The target was a TLDc domain-containing protein from Entamoeba.

Target sequence: MSECIIFDSDLQGWNKEEFCKSILNKSYLSFYIQTNSNLVFGFHLTKSIKIIDYYSYDSQLSFFLYFPNKKQLPSNPMNQWIGICIPTEERNTLFHLGMNDFESDVNFLTIRNTKLFSRVHLLDDFFLLEEGDILPEMEFQILRLIVIQVL

Starting minibinder sequence: MTERLKKLRKRADELAEELERESKKSPALRDLYEKFMIMNRLYRRYQDRNMGPGGNLSPEQIKAYEDQYERFIEINERKLKRLKKELAEQ

This is the structural model for those sequences.
Amino acid sequence: MSECIIFDSDLQGWNKEEFCKSILNKSYLSFYIQTNSNLVFGFHLTKSIKIIDYYSYDSQLSFFLYFPNKKQLPSNPMNQWIGICIPTEERNTLFHLGMNDFESDVNFLTIRNTKLFSRVHLLDDFFLLEEGDILPEMEFQILRLIVIQVL
Amino acid sequence: MTERLKKLRKRADELAEELERESKKSPALRDLYEKFMIMNRLYRRYQDRNMGPGGNLSPEQIKAYEDQYERFIEINERKLKRLKKELAEQ
């Protein structure tokens, strides 16, 4: 098993083109999101992201809490309906984690430039977080994004 | 559709009705109601597509889904109970 950092916002900044160049067409990526309140959480994709502006669904997507308490969240039969989308029309948004609900998008996580607010919506209901599980408030500032390829 | 799933759907309907009534009492309760309805709609679409006539889930897959839906309902019942208690203590 090997782990390789393929994107680190502390080193490469918040440039969306650099982010896309780093992550497109690569499999087995773990996204670590550090907030300005020192919470760290993330998710793991098994399939590569090959297109932008559409949700790339991954039935084996897993969500995890990392700091202060580590927890791998249980599989959800509806995981096949959650994916990552890199929206070109939103220059300051790196990606959404969510789904298309036939009538509109439902985005559970939106990661934006550190100067803006990122957003969490419905994640606790989708991944069935328990009362002791800590996520940031609905709107938060991201401090650092790290993406690691785990082969 | 299994009898367990029918009972869970009824339980979710009852929770939706209570959430609707409570949603008028505070912004937090309204937020809980709106989020529950979005997620419950997604659960219902999955059920309609995969757990009715012509569905192809194994008994193990059905049980896993029913367990998950039950947990979703239970978590939201607990959130409602907590928010009602907090409102009463203001």

All structures and effects described here were predicted by a structural model, and none was verified by measurement.

The first mutant carried R78Y, in helix 3 of the binder, where Arg78 only grazed the target's Glu131. The change was predicted to hurt binding badly. The model could not place the mutant reliably on the target, and so marginal an original contact did not explain so large a loss.

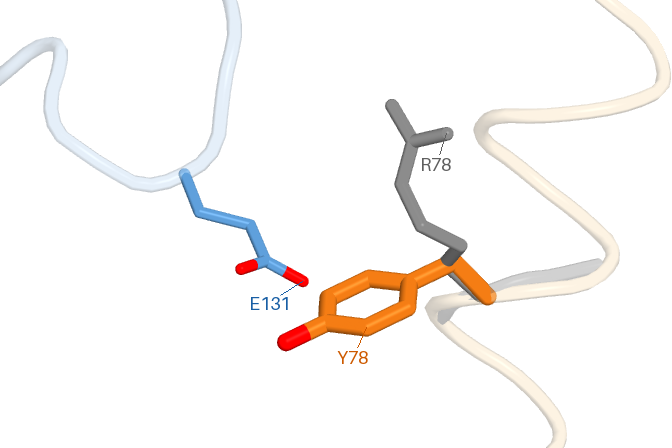
R78Y overlaid on the parent's pose near target Glu131, with the old side chain in gray, the new one in orange and the target in blue. In every panel, a dashed line is a polar contact in that particular model; a bond that most other predictions lack is treated as absent in the text.

Also in helix 3, F72I replaced a phenylalanine that lay against the target's Asp125 and Leu128. The thing to know about F72I was that it greatly weakened the predicted interaction. No dependable binding arrangement emerged. Isoleucine is hydrophobic too, but it is shorter and branches close to the backbone, so it probably could not cover the same surface as the flat ring.

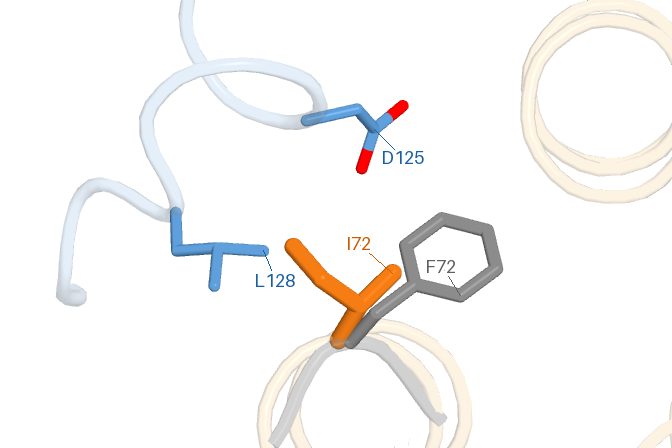
F72I overlaid on the parent's pose, with target Asp125 and Leu128.

In helix 2, R45M removed an arginine that packed against the target's Trp81 and formed a salt bridge with its Asp101. Predicted affinity stayed about the same, and the parent was kept. Met45 touched target Trp81, Asp101 and Phe102, while binder Tyr46 picked up target Gln80. The extra packing may have offset the lost charge pair.

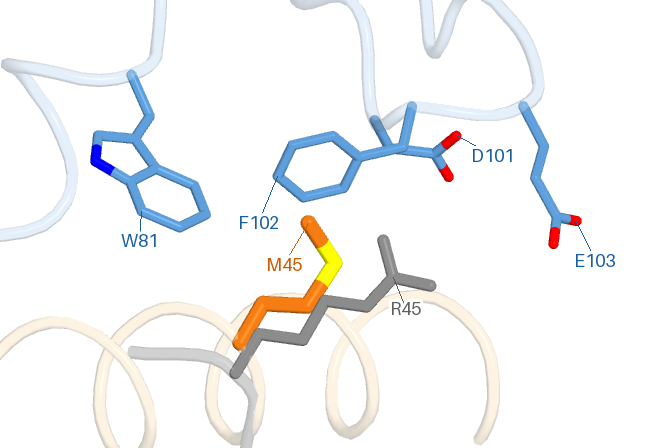
R45M beside target Trp81, Asp101, Phe102 and Glu103.

Y43L altered a helix 2 tyrosine that rested on the target's Met78. In the model, this substitution hurt binding severely. The complex became too uncertain for contacts to be read. Leucine lacks the reach, ring and hydroxyl of tyrosine, and any of these might have mattered.

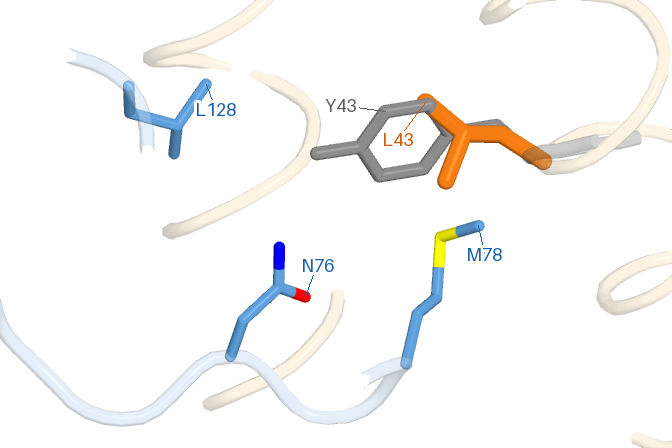
Y43L superimposed on the parent's pose, with target Asn76, Met78 and Leu128.

Next door, L42R put a charge in place of a leucine that contacted the target's Met99. It sharply weakened the modelled interaction, leaving no convincing placement for the binder. A long, charged side chain was probably hard to accommodate against this largely nonpolar patch.

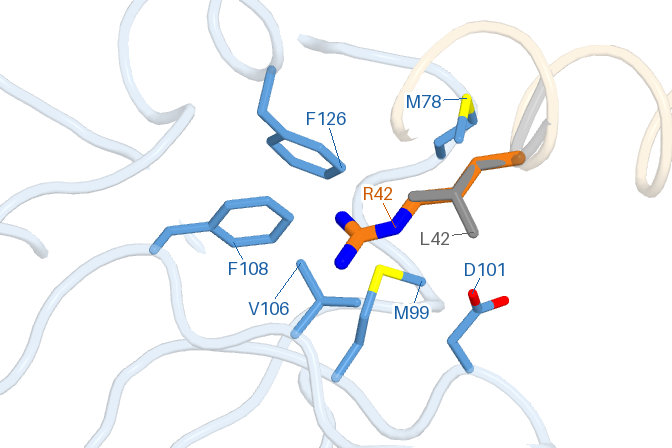
L42R overlaid on the parent's pose among target Met78, Met99, Asp101, Val106, Phe108 and Phe126.

Q68W enlarged a helix 3 residue that touched the target's Asn76 and Leu128. Predicted affinity went up, and this mutant became the parent. Trp68 spread across target Pro74, Ser75, Asn76 and Pro77 and also met Phe127 and Leu128, so its broad ring likely helped by bridging two segments of the target. Elsewhere, binder Leu42 reached target Val106, binder Arg45 hydrogen-bonded to target Ser104, and binder Arg49 paired with target Glu103. The salt bridge from binder Arg82 to target Glu131 was lost.

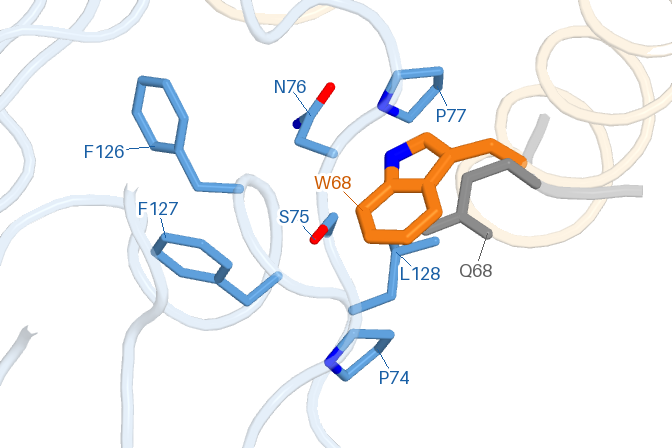
Q68W with target Pro74 through Pro77 and Phe126 through Leu128.

On the Trp68 parent, F72K exchanged the ring lying against target Asp125 and Leu128 for a lysine. The change was predicted to hurt binding. Lys72 still touched target Asp125 and gave a hydrogen bond to the backbone of Asp124, but it no longer met Leu128. Binder Trp68 also lost target Pro74 and Ser75, and binder Ile38 lost target Leu122. Even beside acidic residues, a positive charge apparently could not make up for the ring's packing.

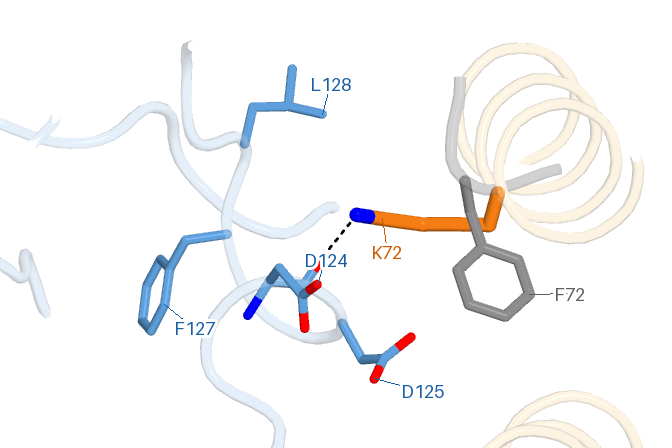
F72K beside target Asp124, Asp125, Phe127 and Leu128.

L42M/Y43W/K79M changed residues in both interface helices. In the parent, Leu42 touched target Val106, Tyr43 touched target Met78, and Lys79 formed salt bridges with target Asp124 and Asp125. The thing to know about this combination was that it greatly weakened the predicted interaction. No reliable complex was obtained. Crowding in helix 2 and the missing charge in helix 3 were both plausible causes, but their effects could not be separated.

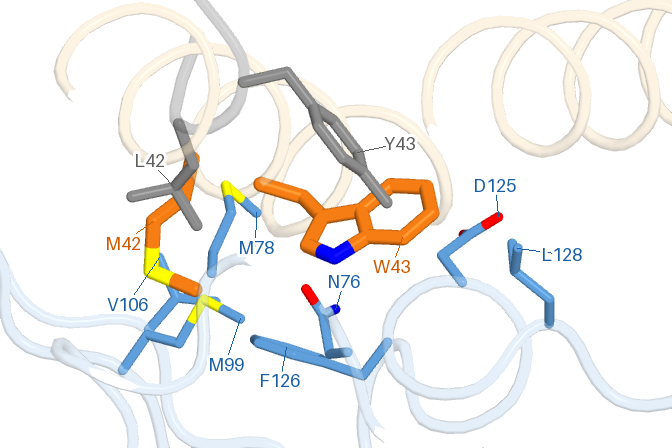
L42M and Y43W overlaid on the parent's pose near target Met78, Met99, Val106, Asp125 and Phe126.

Y43W/Y65L/W68I replaced three aromatic residues: Tyr43 on target Met78, Tyr65 of helix 3 on target Pro77 and Met78, and Trp68 across target Pro74 to Pro77, Phe127 and Leu128. Predicted affinity went down. Trp43 kept its partner, but Leu65 and Ile68 touched only target Pro77. Polar contacts also shifted, with binder Arg41 and Arg82 regaining salt bridges while Arg45 and Arg49 lost bonds. The smaller footprint at position 68 may have contributed, though it was not tested alone.

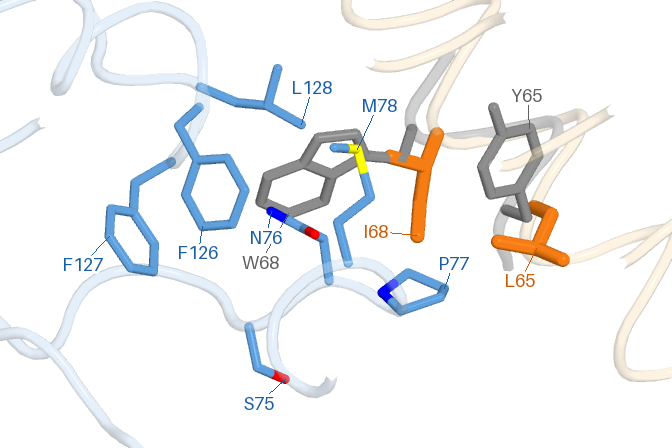
W68I and Y65L with target Ser75 through Met78 and Phe126 through Leu128.

N50Y placed a ring at a helix 2 position whose asparagine had no lasting contact with the target. The substitution hurt predicted binding. Tyr50 packed against target Trp81 and hydrogen-bonded to it, but binder Arg45 lost its bond to target Ser104, and binder Arg49 lost its links to target Glu103 and the Asp101 backbone. The new contact seemed to come at its neighbours' expense.

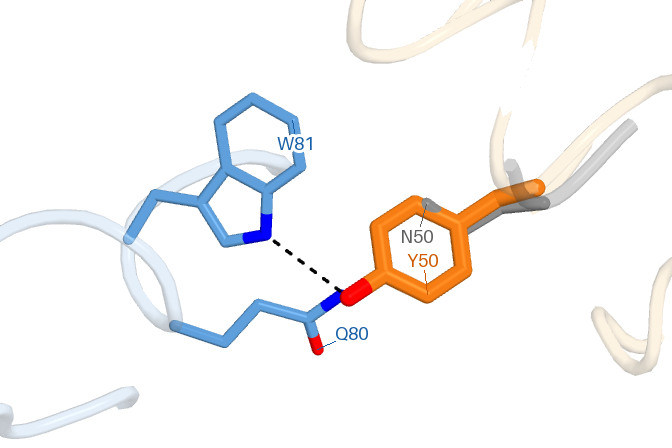
N50Y next to target Gln80 and Trp81.

In R44V/Y46F/P59E, only Tyr46 of helix 2 had been in steady contact with the target, at Met78 and Trp81. Together the substitutions weakened the modelled interaction. Phe46 lay against target Met78, Gln80 and Trp81, while binder Val44 and Glu59, like the residues they replaced, made no persistent contact. The contacts offered no clear explanation for the decline.

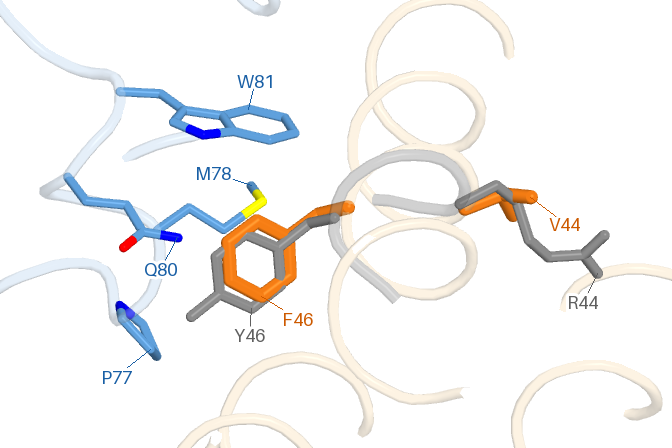
Y46F and R44V with target Pro77, Met78, Gln80 and Trp81.

Y46R swapped the same tyrosine, with its contacts to target Met78 and Trp81, for arginine. Predicted affinity fell steeply, and the model found no trustworthy way to seat the binder. Although arginine can stack on tryptophan, partly burying its charge against these hydrophobic side chains was probably too costly.

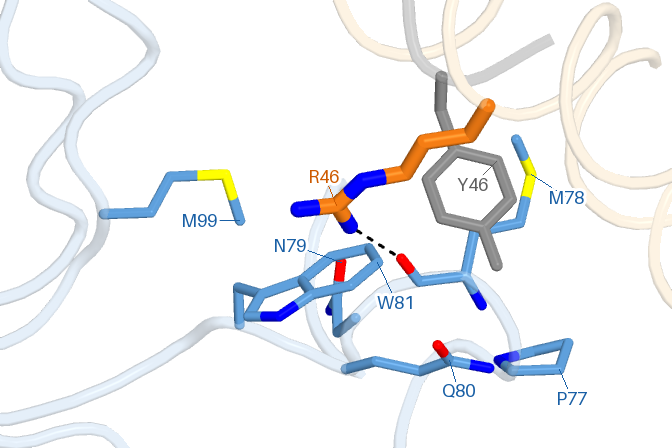
Y46R superimposed on the parent's pose, with target Pro77 through Trp81 and Met99.

Y46F alone removed just the hydroxyl from the ring resting on target Met78 and Trp81. The change was predicted to hurt binding. Phe46 retained only target Met78, suggesting that the hydroxyl helped to position the ring. This substitution could therefore have accounted for the decline of R44V/Y46F/P59E, although the ring had kept more contacts there.

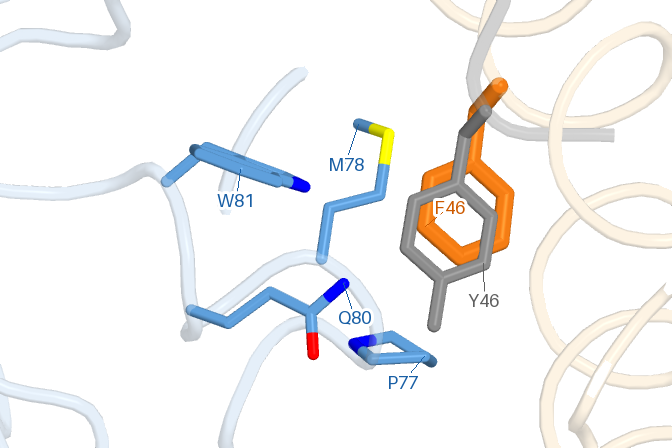
Y46F beside target Pro77, Met78, Gln80 and Trp81.

L42N introduced a polar amide where leucine touched the target's Val106. The thing to know about L42N was that it weakened the predicted interaction. Asn42 contacted target Met99 instead, and binder Arg45, Arg49 and Tyr65 lost their respective contacts with target Ser104, Trp81 and Pro77. The amide likely gave up water without finding a hydrogen-bond partner on the target.

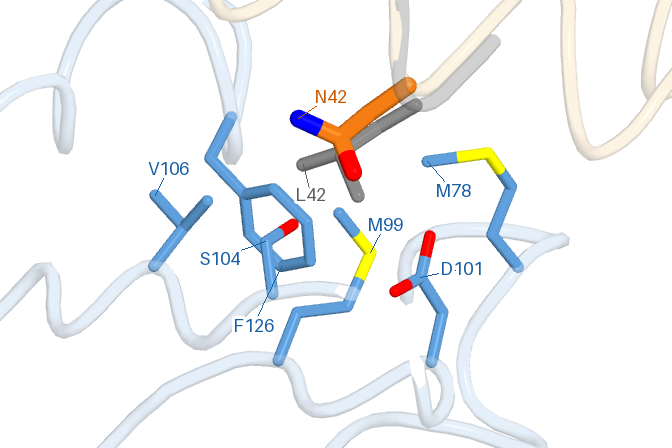
L42N among target Met78, Met99, Asp101, Ser104, Val106 and Phe126.

R49V/N50Y/Y65V came next. Arg49 in helix 2 had touched target Trp81, bonded to the Asp101 backbone and formed salt bridges with Asp101 and Glu103. Binder Asn50 had no steady partner, and Tyr65 lay on target Pro77 and Met78. Predicted affinity went up, and all three substitutions joined Q68W in the new parent.

Val49 touched target Trp81, Tyr50 covered target Gln80 and Trp81, and Val65 kept both of the tyrosine's partners. Binder Arg45 also reached target Trp81, and binder Tyr43 gained hydrogen bonds to target Asn76 and the Asp125 backbone. Since N50Y alone had been unfavorable, a smaller neighbour at position 49 may have made room for the ring, but no single substitution could be credited.

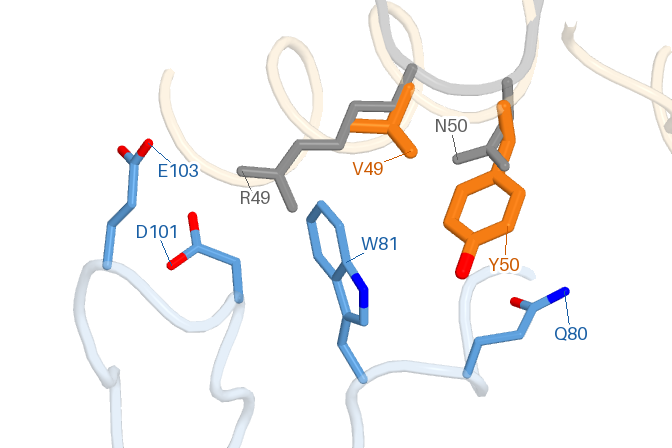
R49V and N50Y with target Gln80, Trp81, Asp101 and Glu103.

L42A trimmed a leucine that now contacted both Met99 and Val106 of the target. The change helped predicted binding and was carried forward. Ala42 only brushed those residues, and binder Arg45 lost target Trp81, so the contacts did not explain the gain. A small, nonpolar, helix-favoring residue may have let helix 2 sit more comfortably, which would fit the poorer results with arginine and asparagine.

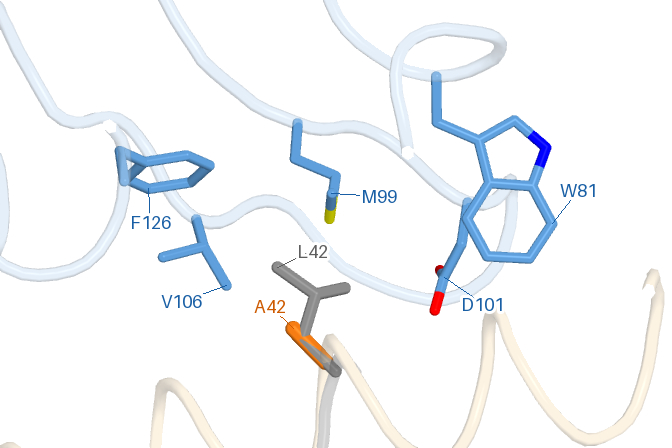
L42A among target Trp81, Met99, Asp101, Val106 and Phe126.

On the Ala42 parent, Y46L replaced a tyrosine that packed against target Met78, Gln80 and Trp81 and hydrogen-bonded to Gln80. It left the predicted interaction essentially alone, and the parent was retained. Leu46 met target Trp81, Met99 and Phe102. Binder Lys35, Ala42 and Val49 gained contacts with target Asp124, Asp101 and Phe102 respectively, while binder Ile38 lost its packing and Tyr43 its bond to target Asn76. In this setting, one hydrophobic arrangement apparently could stand in for another.

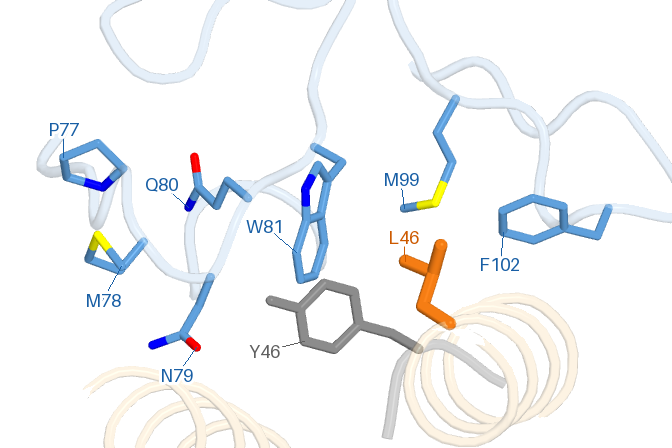
Y46L with target Pro77 through Trp81, Met99 and Phe102.

Y46W/L57F/K79M enlarged that same tyrosine, altered a loop leucine that skimmed target Gln80, and removed the lysine paired with target Asp124 and Asp125. Predicted affinity dropped sharply, and the binder's placement became unreliable. Both mutants containing K79M fared very poorly, hinting that its salt bridges mattered, but both also added bulky rings that could have been responsible.

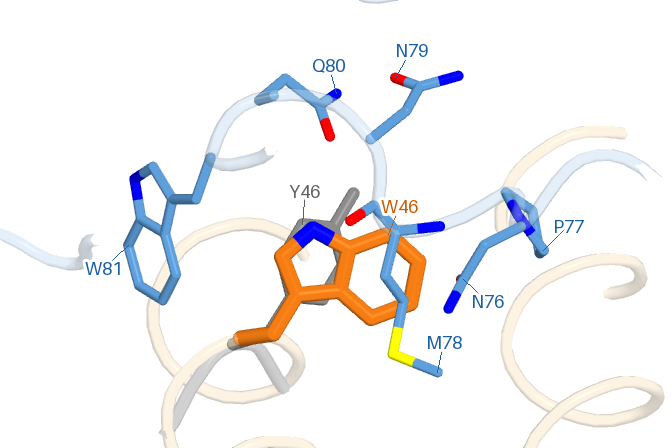
Y46W overlaid on the parent's pose, with target Asn76 through Trp81.

The best design overall carried L42A/R49V/N50Y/Y65V/Q68W. Its predicted binding was far better than that of the starting design, and its interface was modelled with confidence.

Final minibinder sequence: MTERLKKLRKRADELAEELERESKKSPALRDLYEKFMIMNRAYRRYQDVYMGPGGNLSPEQIKAVEDWYERFIEINERKLKRLKKELAEQ

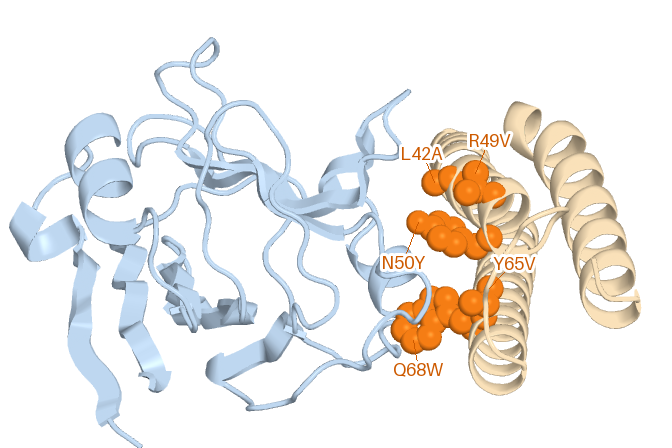
The final complex, with the target in pale blue, the binder in pale orange and the side chains that differ from the start as orange spheres.

Taken together, the predictions favored a binder that presented aromatic side chains from helices 2 and 3. Tryptophan suited position 68, spanning the target's loop from Pro74 to Met78 and its Phe127 and Leu128. Phenylalanine was preferred at 72, against target Asp125, and tyrosine at 43, where it combined packing on target Met78 with hydrogen bonds. Around target Trp81, the model favored binder Tyr46, with leucine a comparable alternative in the final background, along with Val49 and Tyr50 when introduced together with Val65. Position 42 did best small and nonpolar.

The favored design also met the target's acidic residues with positive charges: binder Lys79 at target Asp124 and Asp125, Arg82 at target Glu131, and Arg45 at target Asp101 and Glu103, though methionine had served about as well at 45 in the starting design. The predictions argued against arginine or asparagine at 42, leucine at 43, arginine or phenylalanine at 46, isoleucine or lysine at 72, tyrosine at 78, and tyrosine at 50 without its accompanying substitutions.